# Minibinder design review: a Microscilla heme-binding protein

The target is a heme-binding protein from Microscilla.

Target sequence: MDKKPTNQIVEQILTNIAQLLPQYLQNEANNAVAEGNVGICLISEEGQTYGKMYGSDQVKQRFFYQLAWQKASQVWITKENTGVFEQKVFNGEINERKFGIKRHDFVGWEGGQTIWVNNQALAVGFSGLRAQDDLDIVRKAVKILKD

Starting binder: SEEEERRAAIVQAAYKILEDRTRKFKAAGPGKKEALEFHQWTQRAYRNAETYERTGDQEALAELLRLLQ

The predicted pose of the binder on its target:
Amino acid sequence: MDKKPTNQIVEQILTNIAQLLPQYLQNEANNAVAEGNVGICLISEEGQTYGKMYGSDQVKQRFFYQLAWQKASQVWITKENTGVFEQKVFNGEINERKFGIKRHDFVGWEGGQTIWVNNQALAVGFSGLRAQDDLDIVRKAVKILKD
Amino acid sequence: SEEEERRAAIVQAAYKILEDRTRKFKAAGPGKKEALEFHQWTQRAYRNAETYERTGDQEALAELLRLLQ
């Protein structure tokens, strides 16, 4: 598999997200709050940050991007999916303060995950769909890239 | 100090309440709007708890207790 620059990989993922969104938006549960307005943030191992907002309502786009960034940045620090991190904190398996994360700053909802492309990790946060779909759309976008 | 230890104990009790409510809320299978509102509520409670622990701010404690009712 050829090594591509990270920015080129990200641009393809962002394009794939745009192509996938209509399928997810056919589900009324995905439209009830966000109305097609979603955000994604990706952070490379070196800390390079990428992002995009989709939709037609800039106020909602800004809101969901803020959540996407929180999810991505938390994954980048903790190396844990956001839902798993909360479970571990509540179970006493992890002390979030050791990561410099305060309770009012952490996100325990699904939508933050690590993806692997060309042996590189990207910490990714997505928001604006149902929690399961926030994870699934990113995974499918990456799968298309690998095809 | 004794005061710092007392505030930390109060904050830890609040954390336990918030964690339990989070578990129960997620187990109920909430919709997206309800989940966003709950998230914002917990963030507000945690912020007040952390302010109170750090500074002893009595208004932060009062708001925390109100949110936990």

All structures here are computer models, and the effects on binding are predicted from them, not measured.

## Round 1: Q12N, F38R, Q43A, R47Q

If tested together, Q12N, F38R, Q43A and R47Q should come out behind the parent, here the starting binder. Positions 12 and 38 lose faint contacts with target R97 and W109, respectively. On helix 2, A43 and Q47 still lean on target H104, but alanine cannot make Q43's hydrogen bond to the target F106 backbone. That may contribute, though no swap is isolated.

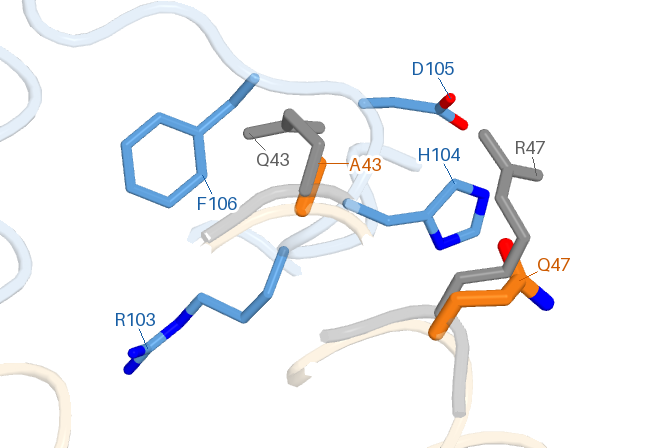
Q43A and R47Q beside target R103, H104, D105 and F106, with old side chains gray, new ones orange and target residues blue. These views use one predicted model apiece and draw its polar contacts as dashes; the text follows the consensus of the predictions, so the two can differ.

## Round 2: K32E

K32E is predicted to leave binding about the same. Early in helix 2, this residue still rests on target V33, and its hydrogen bond moves from the target L129 backbone to that of V33. Binder E53 loses its salt bridge to target R97. Charge at 32 seems to matter little, and the parent stays.

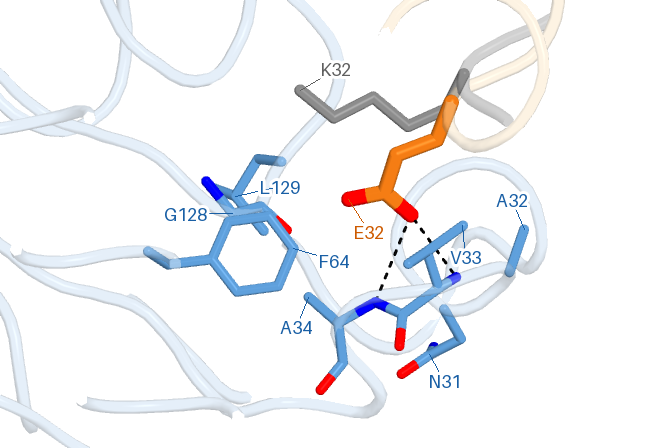
K32E near target V33, F64 and L129.

## Round 3: K32P

K32P likely makes a tighter binder than the parent. Proline gives up lysine's contacts with target V33 and L129 and settles against target A29 and R130. Its compact ring may fit this surface better or steady the start of the helix. This design becomes the parent.

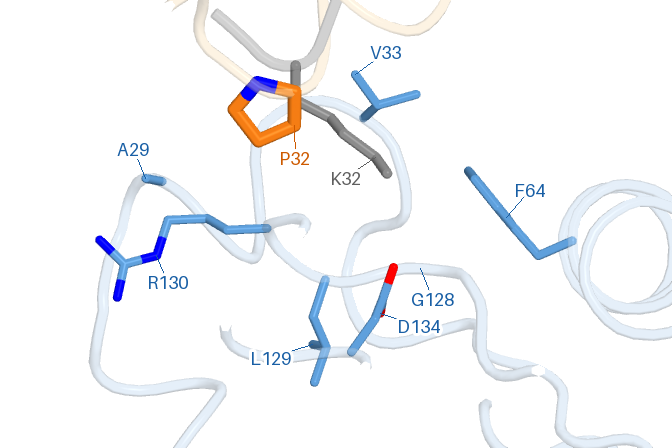
K32P among target A29, V33, L129 and R130.

## Round 4: E19I, P30M, Q40F, E50Y

Tested as a set, E19I, P30M, Q40F and E50Y should fall far behind the parent. No reliable pose emerges, so only the old contacts offer clues. E19, on helix 1, lies on target F90 and forms a salt bridge with target R103, while E50 hydrogen-bonds to target H104 and the R103 backbone. Losing these acids plausibly matters more than changing P30 and Q40, which only graze the target.

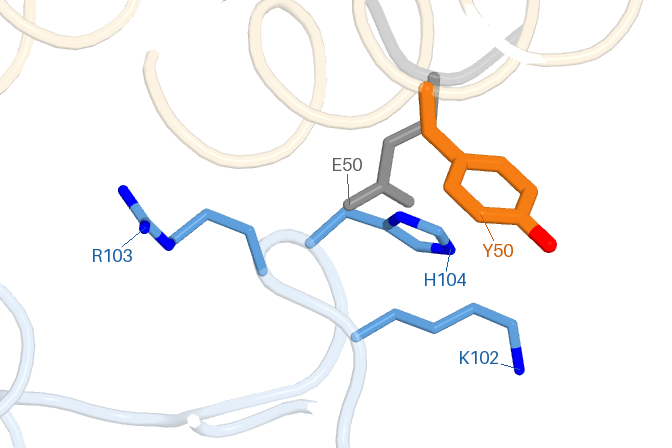
E50Y beside target K102, R103 and H104.

## Round 5: E19M, T22I, P30W, A35I

E19M, T22I, P30W and A35I are predicted to make binding much worse, and the variant cannot be placed with confidence. Methionine cannot pair with target R103. Larger side chains might also crowd target F90, where T22 sits, or target W109, which A35 meets and loop residue P30 brushes.

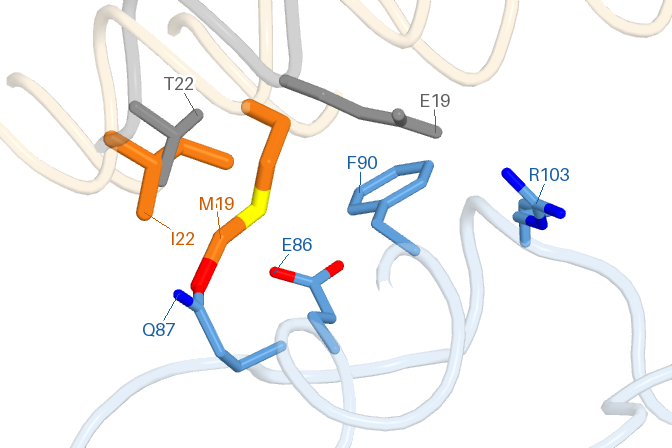
E19M and T22I near target E86, Q87, F90 and R103.

## Round 6: E19Y, Q43N, Y46G, R47N

E19Y, Q43N, Y46G and R47N likely give a far looser binder. The model settles on no trustworthy pose. Besides removing the charge at 19, the set strips away the Y46 ring that covers target R103 and H104, and shortens two other neighbors of H104. Glycine may weaken helix 2 as well.

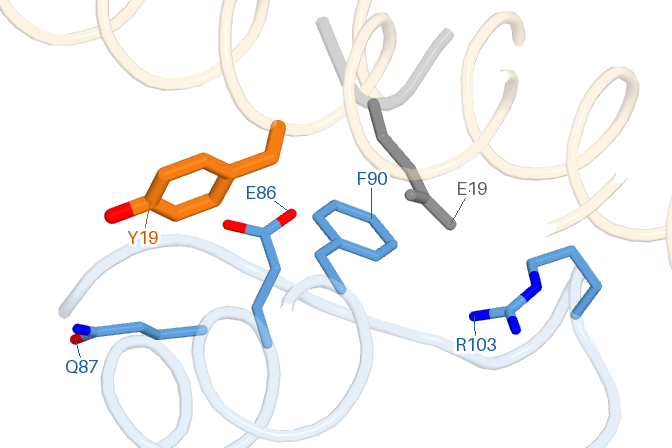
E19Y near target E86, Q87, F90 and R103.

## Round 7: E2R, Q40L, R47L, E50D

In a test, E2R, Q40L, R47L and E50D should together beat the parent. Position 2 stays off the interface, and L40 only skims target F63. L47 keeps the contact with target H104, while D50 hydrogen-bonds to both the side chain and backbone of that histidine, releasing the target R103 backbone. Binder Y15 gains a hydrogen bond to target R97, and Q43 eases off H104. A leucine and a shorter acid may suit the histidine, but neither is isolated. All four swaps carry forward.

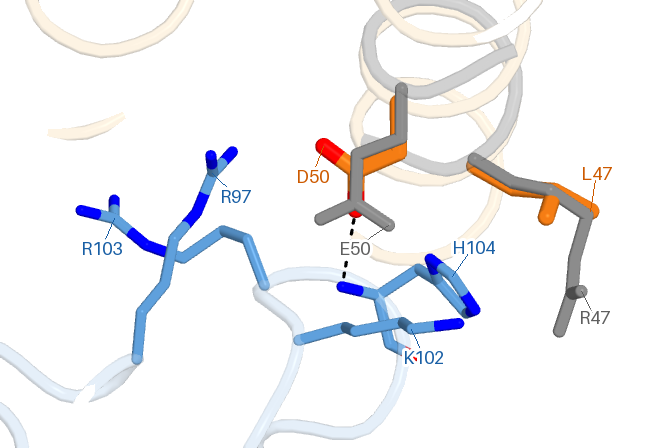
E50D and R47L near target R97, K102, R103 and H104.

## Round 8: E19D

E19D alone is predicted to weaken binding greatly. Aspartate still touches target F90 and pairs with target R103, and binder Q43 returns to target H104, so the contacts do not explain the drop. Perhaps glutamate's extra carbon allows better geometry, or aspartate destabilizes helix 1. Charge alone appears insufficient, and the parent keeps E19.

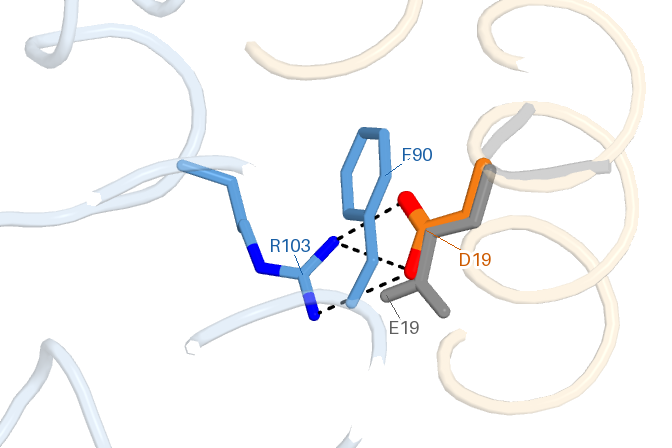
E19D beside target F90 and R103.

## Round 9: E19Q, K26H, F38Y, E53D

E19Q, K26H, F38Y and E53D likely loosen binding sharply, and the pose is uncertain. Glutamine has glutamate's length without its charge. In the parent, K26 pairs with target E86, hydrogen-bonds to the target G108 backbone and lies along target W109, a job histidine is probably too short for. The swaps at 38, near target W109, and 53, opposite target R97, are chemically milder.

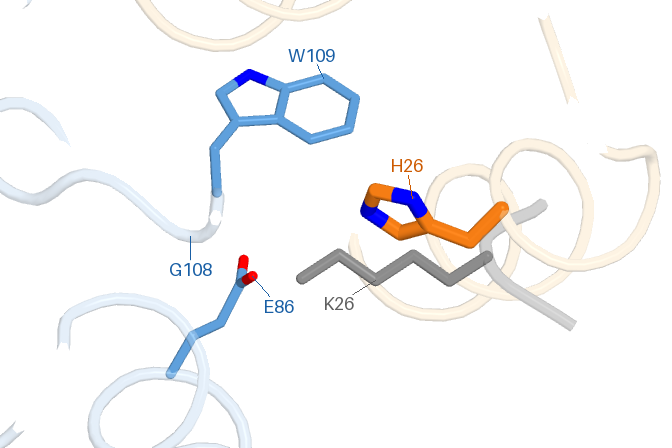
K26H beside target E86, G108 and W109.

## Round 10: Y15Q, E19Y, T22H, D50S

If Y15Q, E19Y, T22H and D50S are tested together, they should trail the parent badly. There is no dependable pose to inspect. The swaps alter the helix 1 face that meets target F90, R97 and R103, along with the acid bonded to target H104, so several losses may add up.

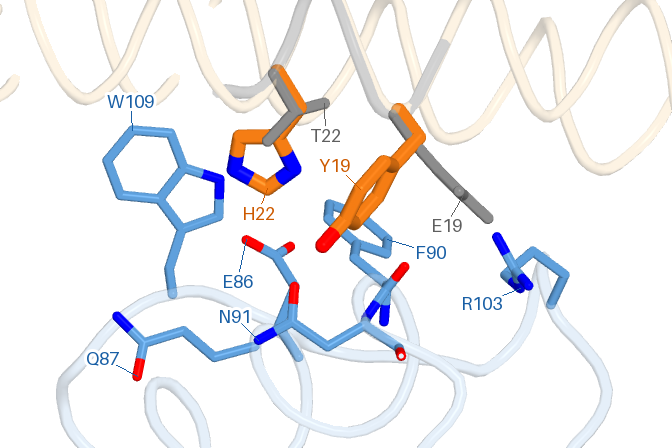
E19Y and T22H, laid onto the earlier design's pose, near target E86, F90, R103 and W109.

## Round 11: E19Y, L36I, Y46F, E53Q

The prediction for E19Y, L36I, Y46F and E53Q is much poorer binding, without a credible pose. The set removes the acids facing target R103 and R97 and the hydroxyl that bonds Y46 to target R103, and it reshapes the side chain on target F63. As in the other unplaced variants, E19 is gone, which makes its loss a suspect.

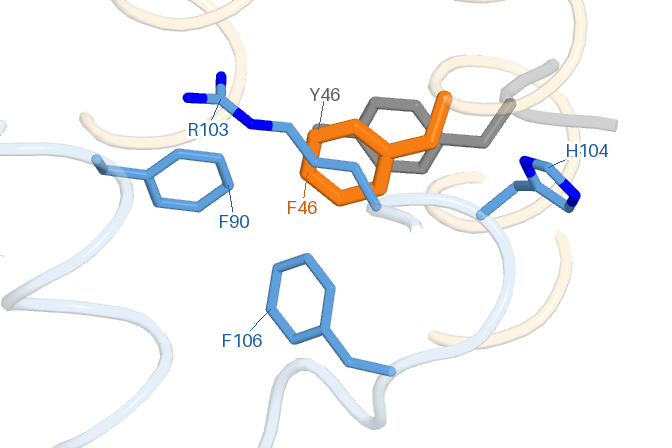
Y46F among target F90, R103, H104 and F106.

## Round 12: F25V, F38H, W41Y, Q43R

F25V, F38H, W41Y and Q43R likely tighten binding. V25 keeps its hold on target W109, and H38 and binder P30 now press against that ring too. Binder H39 adds contact with target V107. Where Q43 hardly reached the target, the longer R43 hydrogen-bonds to target Q70, while position 41 remains out of contact. Fuller enclosure of the tryptophan and the new bond could both help. The set carries forward as the parent.

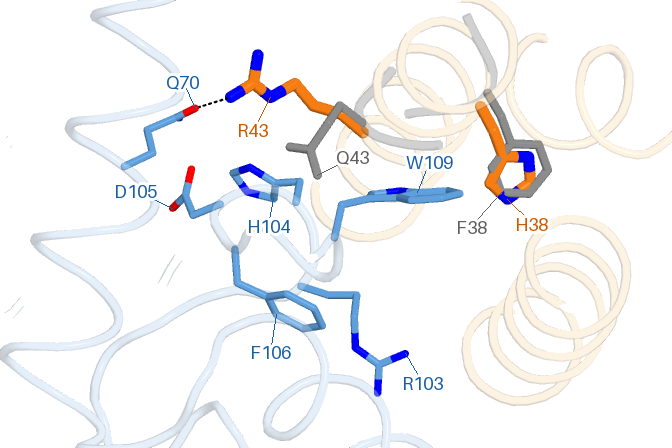
Q43R and F38H near target Q70, H104, F106 and W109.

## Round 13: L47R

If tested, L47R should come out level with the parent. The restored arginine stays on target H104 and adds a salt bridge to target D105. Binder R43 also picks up target E86, H104 and the R103 backbone. Exposed charge pairs may barely repay the cost of shedding water. The parent keeps L47.

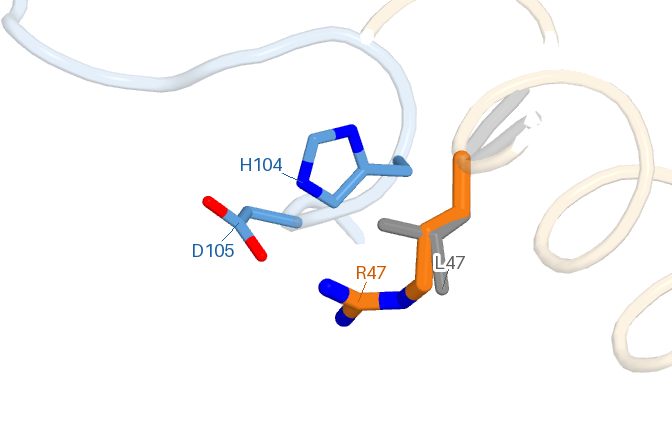
L47R beside target H104 and D105.

## Round 14: E19D, K26S, R44H, D50E

E19D, K26S, R44H and D50E are expected to make binding far worse. D19 keeps its partners, E50 adds a hydrogen bond to target H104, and position 44 makes no steady contact. S26 hydrogen-bonds to target E86 but loses lysine's salt bridge and its reach to target G108 and W109. Binder P30 leaves W109 for the target A131 backbone, P32 gains target N30 and L129, and H39 leaves target V107. Given round 8, E19D could account for much of the loss.

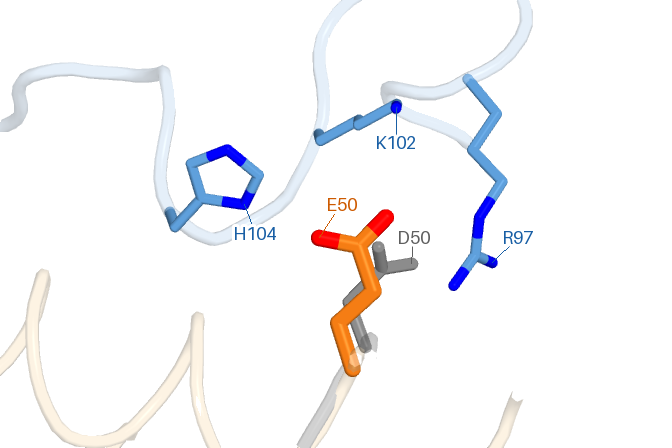
D50E near target R97, K102 and H104.

## Round 15: Y15H, T22I, R23Q, Y46F

Y15H, T22I, R23Q and Y46F likely produce a much looser binder, even with E19 intact. H15, I22 and F46 keep the parent's packing partners. Q23, however, loses arginine's hydrogen bond to the target F90 backbone and nearly all contact with its ring. Binder H38 slips off target W109, while D50 gains a salt bridge to target K102. R23Q is a plausible cause, though it is not tested alone.

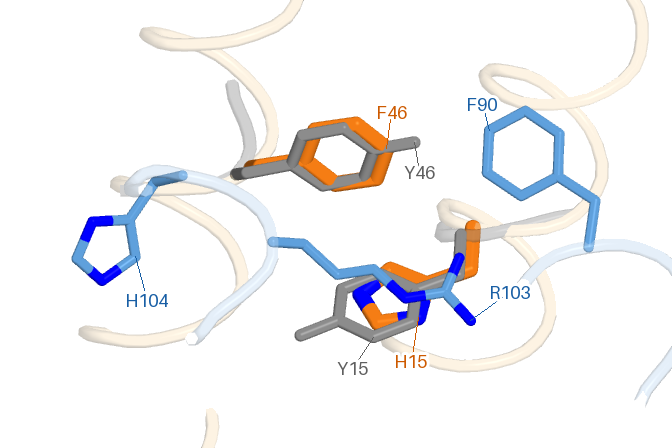
Y46F and Y15H beside target F90, R103 and H104.

## Round 16: T22R

Put to a test, T22R should roughly match the parent. Arginine keeps threonine's contact with target F90, extends to target W109 and forms a salt bridge with target E86, while binder R43 gains target H104. Since binder K26 already serves E86 and W109, the additions may be redundant. T22 stays.

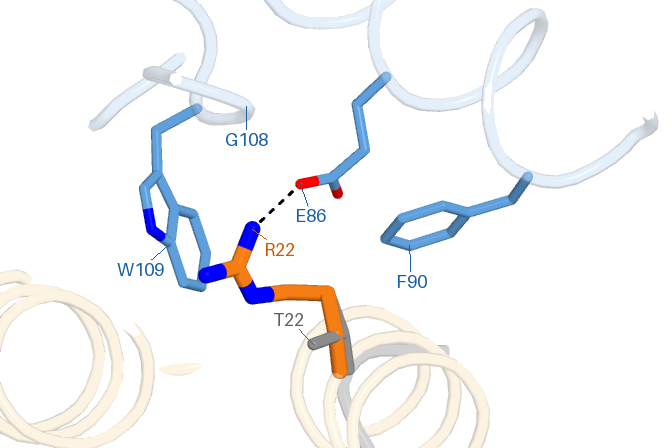
T22R among target E86, F90, G108 and W109.

## What this target wants

The best design is the round 12 parent, predicted with a confident interface to bind far better than the start. It carries E2R, F25V, K32P, F38H, Q40L, W41Y, Q43R, R47L and E50D.

Final binder: SREEERRAAIVQAAYKILEDRTRKVKAAGPGPKEALEHHLYTRRAYLNADTYERTGDQEALAELLRLLQ

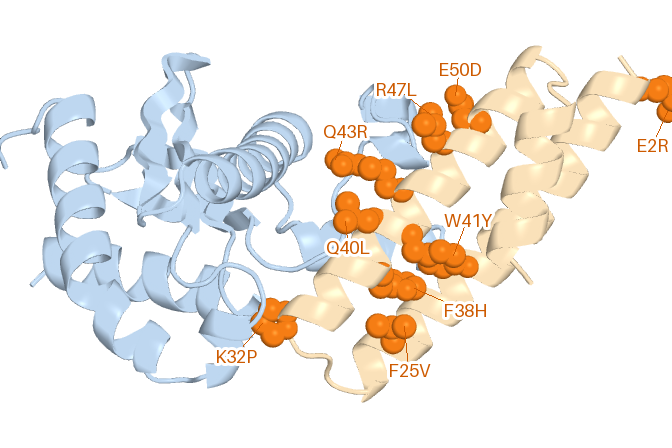
The final complex, with the target pale blue, the binder pale orange and side chains that differ from the start as orange spheres.

The predictions favor glutamate at binder position 19, across target F90 and R103. Every variant replacing it fares far worse, although only aspartate is tried alone. They also favor keeping long, basic side chains at 23 and 26, for target F90 and E86 respectively, and tyrosines at 15 and 46 against target R103, on evidence from grouped swaps.

Proline at 32 is the only predicted gain traced to a single swap. The other favored features come in sets: V25 and H38 joining P30, A35 and H39 around target W109, an arginine at 43 reaching target Q70, and a short acid at 50 beside target H104. Position 47 accepts leucine or arginine against that histidine.

The predictions argue against shortening or neutralizing E19 and, less directly, against trimming R23 or K26. Extra salt bridges from 22 or 47 bring no predicted benefit, so a design should not be preferred just for making more contacts.